# Fitting a nanobody to the helices of YubI

A helical surface that mixes oily side chains with amides and charges poses a chemical problem: a binder must cover the nonpolar parts while giving any buried polar group a partner in place of water. The site considered here, on the bacterial antirestriction protein YubI, is such a surface.

Target sequence: MYHARQTMLNVEESDRLSFLPDLFGNDFLAGEMQVYALAEKHITDYCGGFWHFIRIPEGGGYMMPDGDRFHLTNPDNWFDRSVSADAAGVIITALAINRRIWLHHERGDAALIRHLMLRESQLWNFIDSHDECAAIYAALD

Starting nanobody: QVQLVESGGGLVQPGRSLRLSCAASGYDVKYQWNAWYRQAPGKQRELVASIYGRSRKYYADSVKGRFTISRDNGKNTVYLQMNSLKPEDTAVYYCNVGYGEYWGQGTQVTVSS

The two are predicted to dock like this:
Amino acid sequence: MYHARQTMLNVEESDRLSFLPDLFGNDFLAGEMQVYALAEKHITDYCGGFWHFIRIPEGGGYMMPDGDRFHLTNPDNWFDRSVSADAAGVIITALAINRRIWLHHERGDAALIRHLMLRESQLWNFIDSHDECAAIYAALD
Amino acid sequence: QVQLVESGGGLVQPGRSLRLSCAASGYDVKYQWNAWYRQAPGKQRELVASIYGRSRKYYADSVKGRFTISRDNGKNTVYLQMNSLKPEDTAVYYCNVGYGEYWGQGTQVTVSS
């Protein structure tokens, strides 16, 4: 039952082409690369691999690394824990969205900033109901 | 339409306290980056405090330990509690939400004998 719910949120192959622009706006190529860069930085022994695209029913979504569990570190807040692939995806995507917002704030692209702010809000609201919300909050603090 | 209504400013004596409020409409302050800036006469506007996510906070060195930023998501309001006020804190204080996209009108804080 738990696996069926997660599978139903996964994006079908034909819908993968729209997911990244829906999440990151016209910044989606840089957004995707930001996710991979942050994964390499924060996931211990990260080796690349397939990423699932997960839509949130209320809007927005996140990218999720294929796998079961991942060991994440964040020296800025002393986070050092193993989390599910789903929690890892939420953490990395939230970091990526926030970083893209600040970069575009420096460039003055107000429309893109507002889009990314909406996606950030949608993701944070999803975190409130996540089974691993405590770990996700700790990683993002 | 986003509107920010600041309140709580005024004239106070050194060592006293004030609490600034920024009530937002048309914008959800929950988890977003929200900040208080101030601008003294003849000076550039400066970041005083910010809050992001659940409770990640930043304070300028000049106010650290005296000021506290907080957020009430139920009232969609951001606060700045200002304790142990000094004449150097005299400025117009601005609420800023949305990573710089939305600004309040400003509220005057004057700290004087």

Numbering runs sequentially along each chain and follows no antibody scheme. All structures and outcomes here are computed, and none is measured in a laboratory. Each variant is compared with the parent sequence, meaning the best design so far.

## Variant 1

Q: In CDR2, binder Y52 hydrogen-bonds to target N98 and E120 and packs against both and W124. What does Y52K do?

A: It is predicted to diminish binding greatly, and no reliable pose emerges. Lysine could in principle pair with the glutamate, but it probably cannot replace the ring's packing and precisely placed hydroxyl.

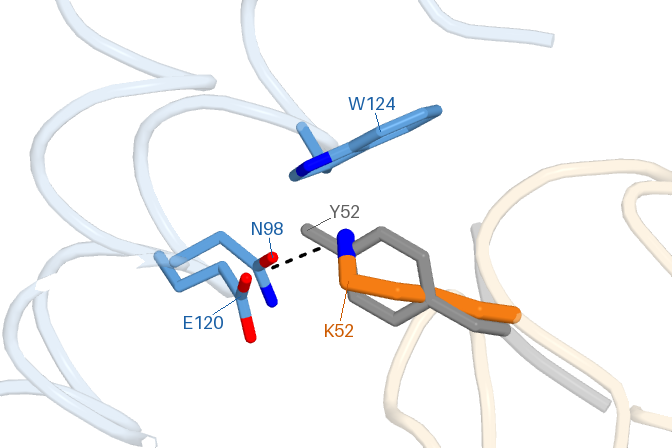
Y52K beside target N98, E120 and W124, with the old side chain gray, the new one orange and target residues blue. In every panel, a dashed line is a polar contact in that particular model; a bond that most other predictions lack is treated as absent in the text.

## Variant 2

Q: Binder S55 grazes target D141, while binder E101 rests against target A110 and I113 and forms a salt bridge with R114. What follows from S55T with E101Y?

A: The pair is predicted to diminish binding. The nanobody's placement becomes uncertain. Tyrosine may be too bulky here, but its effect cannot be separated from the threonine's.

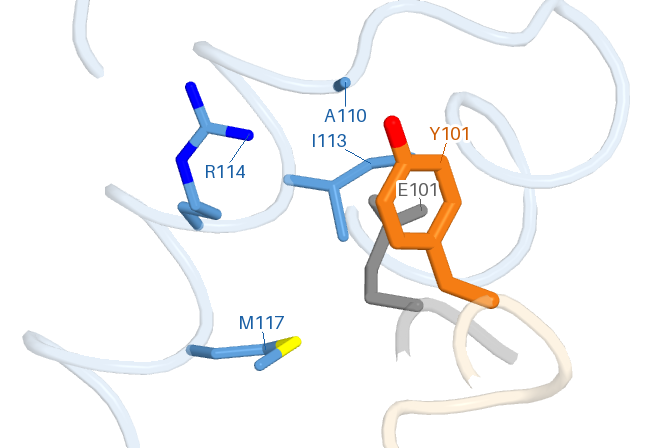
E101Y with target A110, I113, R114 and M117.

## Variant 3

Q: Binder G100, in CDR3, makes only glancing contact with target H105. How does G100R fare?

A: Predicted binding diminishes, and the complex has no dependable arrangement. Arginine may crowd the site, or the loop may need glycine's backbone freedom.

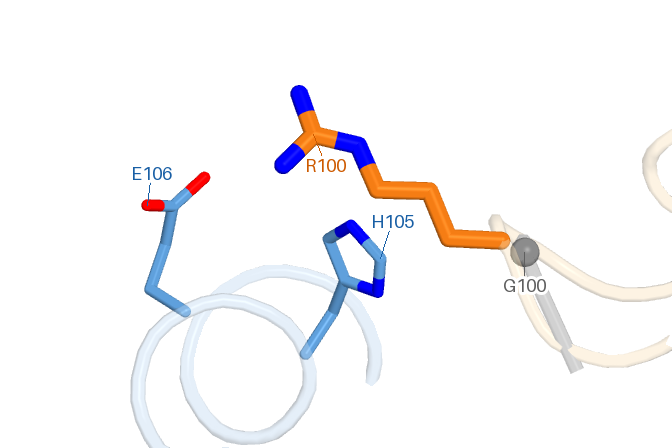
G100R laid onto the parent sequence's pose, near target H105 and E106.

## Variant 4

Q: Y52F removes the binder hydroxyl that bonds to target N98 and E120, and G100D adds an acid near target H105. What is their joint effect?

A: Together they are predicted to diminish binding sharply, leaving no trustworthy pose. Lost hydrogen bonds, a less flexible CDR3 or both could be responsible.

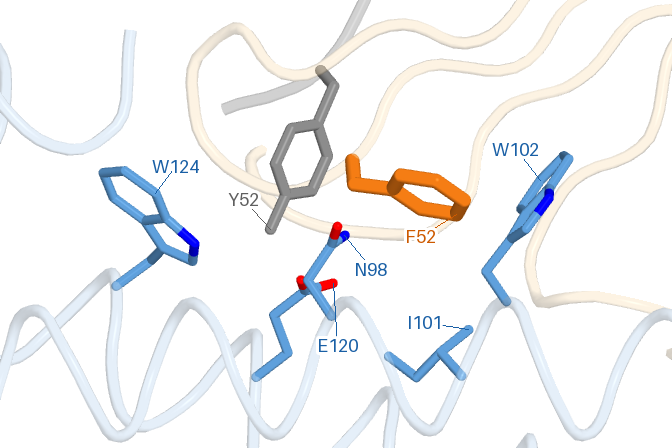
Y52F among target N98, I101, W102, E120 and W124.

## Variant 5

Q: In CDR1, binder Q32 hydrogen-bonds to the backbone of target M117. What happens with Q32R?

A: This replacement is predicted to diminish binding greatly. New contacts cannot be assigned with confidence. A helix backbone has little freedom to move toward a partner, so the longer, charged arginine may fit poorly where glutamine reaches.

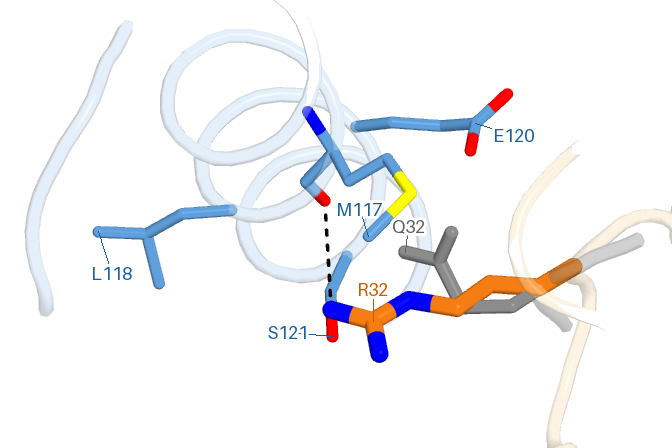
Q32R with target M117, L118, E120 and S121.

## Variant 6

Q: Binder G53, in CDR2, just brushes target W124. How does G53D affect binding?

A: Binding is predicted to diminish steeply, with no settled pose. There may be little room for a side chain beside the tryptophan, or the turn may require glycine.

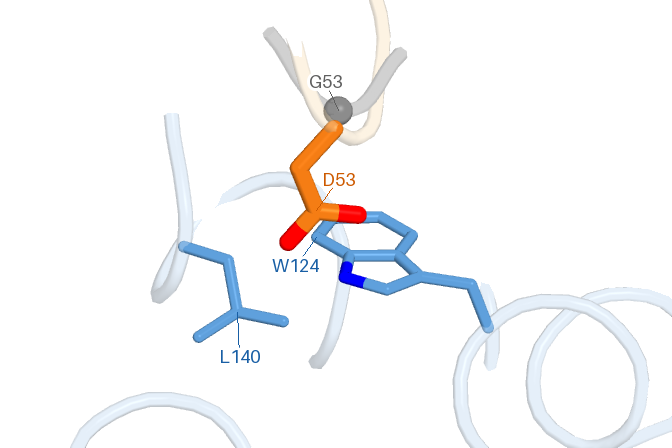
G53D laid onto the parent sequence's pose, near target W124 and L140.

## Variant 7

Q: Binder R56, also in CDR2, lightly contacts target L140 and D141. What does R56H bring?

A: It is predicted to diminish binding. The histidine packs against target D141 and hydrogen-bonds to its backbone, so the contacts do not explain the loss. Giving up a positive charge near that acid is one possible cause.

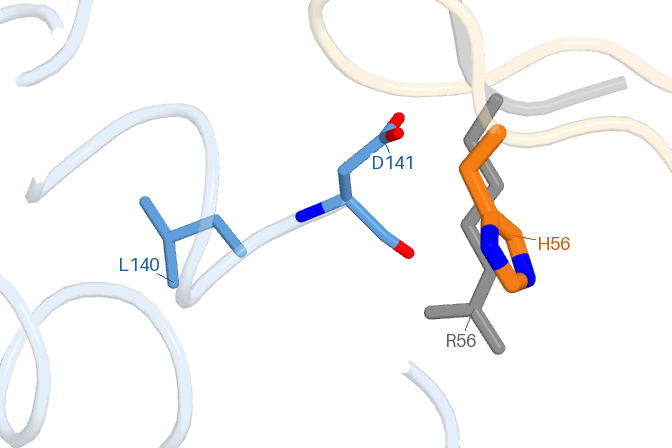
R56H beside target L140 and D141.

## Variant 8

Q: Binder Y99, in CDR3, hydrogen-bonds to target N98 and E120, lies against I101, W102 and M117, and bonds through its backbone to H105. What if Y99S is combined with Q32F, which replaces the glutamine bonded to target M117?

A: The combination is predicted to diminish binding severely, and no credible pose results. Serine cannot span the tyrosine's space, and phenylalanine cannot donate the glutamine's hydrogen bond, so either could contribute.

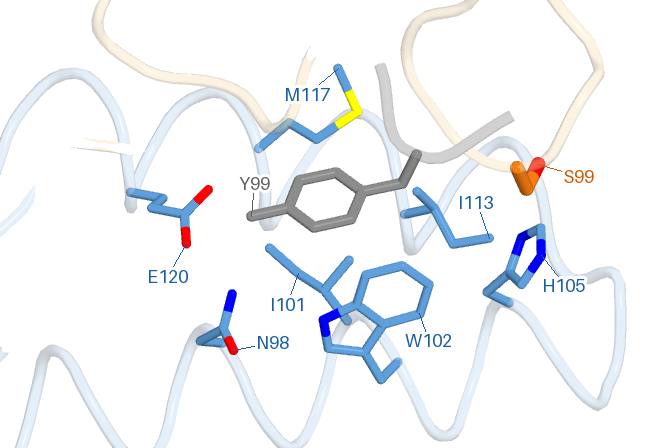
Y99S laid onto the parent sequence's pose, among target N98, I101, W102, H105, M117 and E120.

## Variant 9

Q: Binder E101, in CDR3, pairs with target R114 while lying against A110 and I113. What does E101L do?

A: It is predicted to boost binding greatly, and this variant becomes the parent sequence. Leucine keeps the contacts with target A110 and I113 and gives up the salt bridge. An aliphatic side chain probably suits this nonpolar patch better than a carboxylate, which is costly to strip of water. Exposed salt bridges often contribute little.

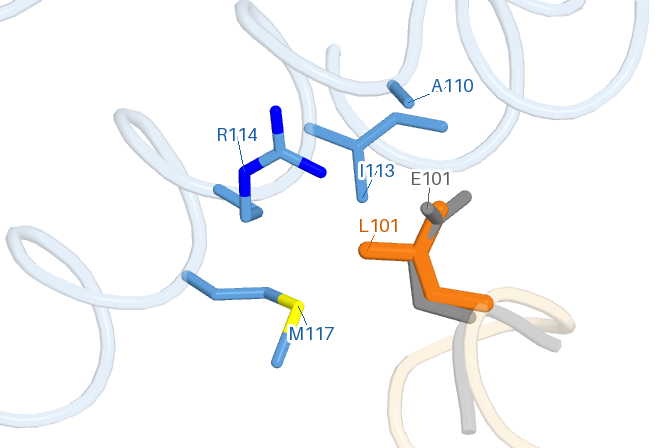
E101L with target A110, I113, R114 and M117.

## Variant 10

Q: Binder G53 still sits at the edge of target W124. How does G53P fare?

A: Proline is predicted to diminish binding greatly, and the docking becomes uncertain. As aspartate also fares badly here, the likely requirement is glycine's small size or the backbone angles it allows.

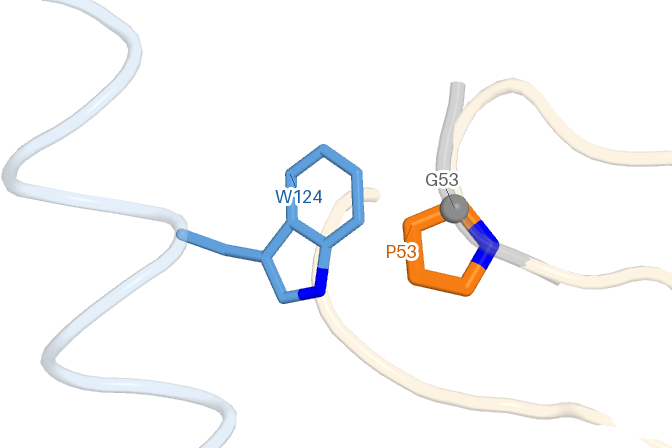
G53P beside target W124.

## Variant 11

Q: Binder W33, in CDR1, leans on target W102, and binder L101 covers target A110 and I113. What comes of W33Y with L101E?

A: Predicted binding diminishes greatly. Both new residues keep those packing partners. Elsewhere, binder S55 gains a hydrogen bond to target D141, and binder Q32 loses packing against target M117. Variant 9 suggests that restoring glutamate is costly, so the effect of W33Y remains unknown.

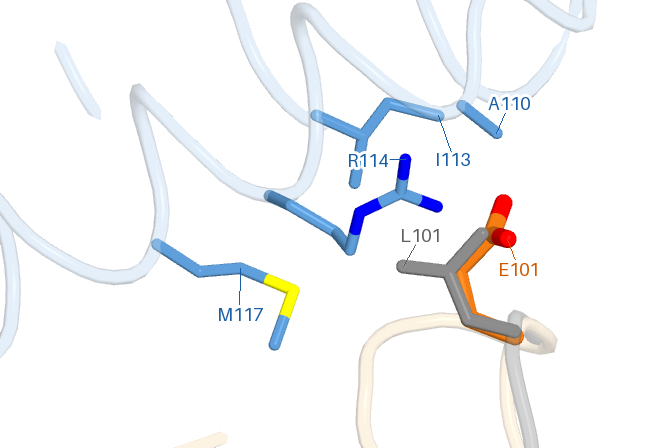
L101E with target A110, I113, R114 and M117.

## Variant 12

Q: In CDR1, binder Y31 packs against target W124 and D128 and hydrogen-bonds to the latter, while binder R56 now rests on target D141. What do Y31F and R56K do together?

A: They are predicted to boost binding, and both enter the parent sequence. F31 loses the hydrogen bond but contacts target N125 as well as W124 and D128, and K56 stays against target D141. Binder Q32 loses packing against target M117. The ring may sit better without its hydroxyl while lysine preserves the charge, but neither replacement can be credited alone.

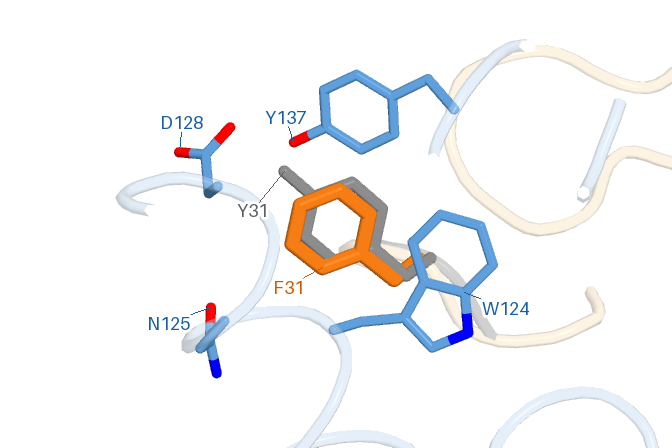
Y31F with target W124, N125, D128 and Y137.

## Variant 13

Q: Binder Y99 retains its hydrogen bonds and its packing against target I101, W102 and M117, whereas binder Y102 only skims target R114. What is the effect of Y99R with Y102L?

A: The pair is predicted to diminish binding sharply, with no reliable pose. Losing the well-connected Y99 is the likelier cause, although no variant changes it alone.

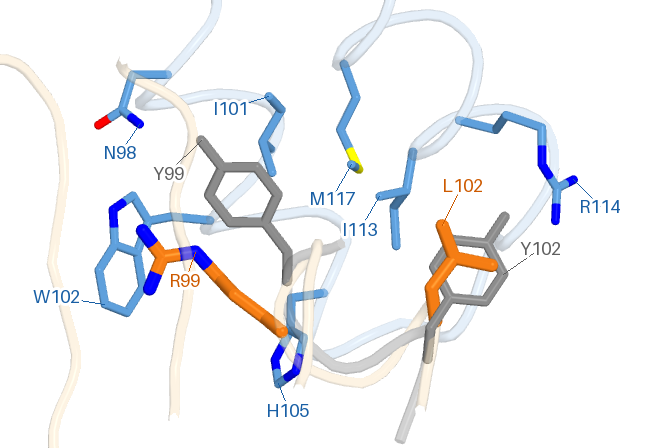
Y99R and Y102L among target N98, I101, W102, H105, R114 and M117.

## Variant 14

Q: Binder K30, initially salt-bridged to target D128, now only grazes it and N125. Binder F31 packs against both and target W124. How do K30Q and F31W fare?

A: They are predicted to diminish binding. Q30 makes no consistent contact, while W31 packs against target W124 and D128 and hydrogen-bonds to N125. Binder R54 loses a hydrogen bond to target Y137. The larger ring may disturb its neighbours, or the lysine's charge may be missed.

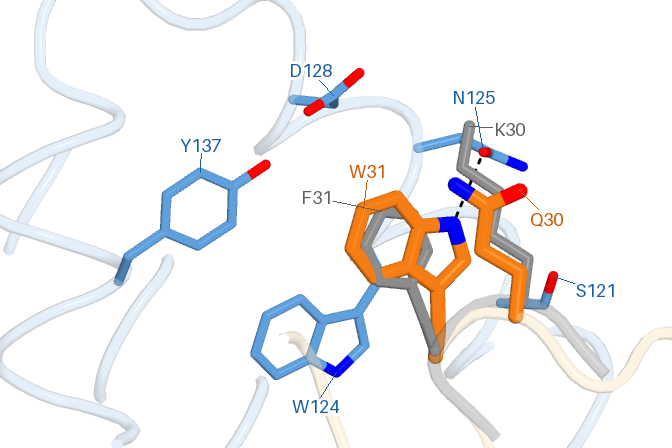
F31W and K30Q with target S121, W124, N125, D128 and Y137.

## Variant 15

Q: Binder F31 lies across target W124, N125 and D128, and binder G100 brushes target H105. What results from F31K with G100T?

A: Binding is predicted to diminish greatly, and the nanobody's position is unresolved. Lysine lacks a flat aromatic face and threonine restricts the backbone, so both may play a part.

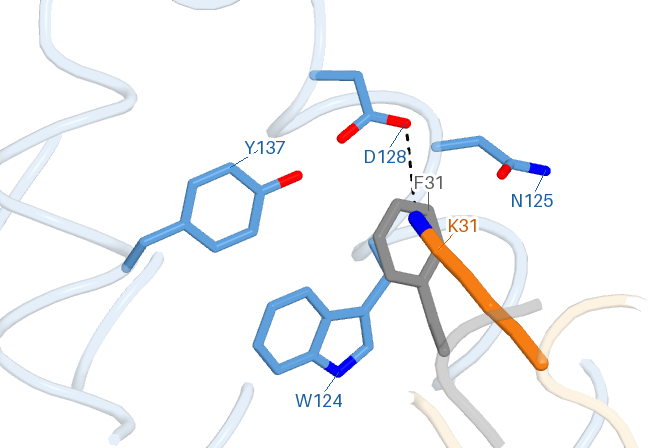
F31K with target W124, N125, D128 and Y137.

## What the target wants

The best design is variant 12, which carries Y31F, R56K and E101L. Together these replacements are predicted to boost binding greatly over the start, and the interface is modelled with confidence.

Final sequence: QVQLVESGGGLVQPGRSLRLSCAASGYDVKFQWNAWYRQAPGKQRELVASIYGRSKKYYADSVKGRFTISRDNGKNTVYLQMNSLKPEDTAVYYCNVGYGLYWGQGTQVTVSS

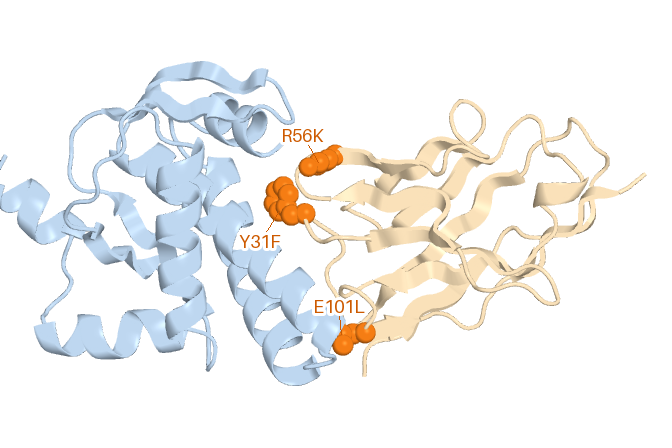
The final complex, with the target pale blue, the binder pale orange and side chains that differ from the start as orange spheres.

The predictions favor tyrosines at binder positions 52 and 99, which combine ring packing with hydrogen bonds to target N98 and E120. Binder Q32 supplies a bond to the backbone of target M117. The clearest gain comes from leucine at binder position 101, against target A110 and I113.

Around this core, the favored design has phenylalanine at 31 against target W124 and a positive side chain at 56 near target D141. It also retains binder Y27, W33 and R54 against target M117, W102 and Y137 respectively, though none of these three is tested alone.

The predictions argue against replacing the binder's glycines at 53 and 100, placing a long cation at 32 or 52, or keeping an acid at 101 for the sake of a salt bridge.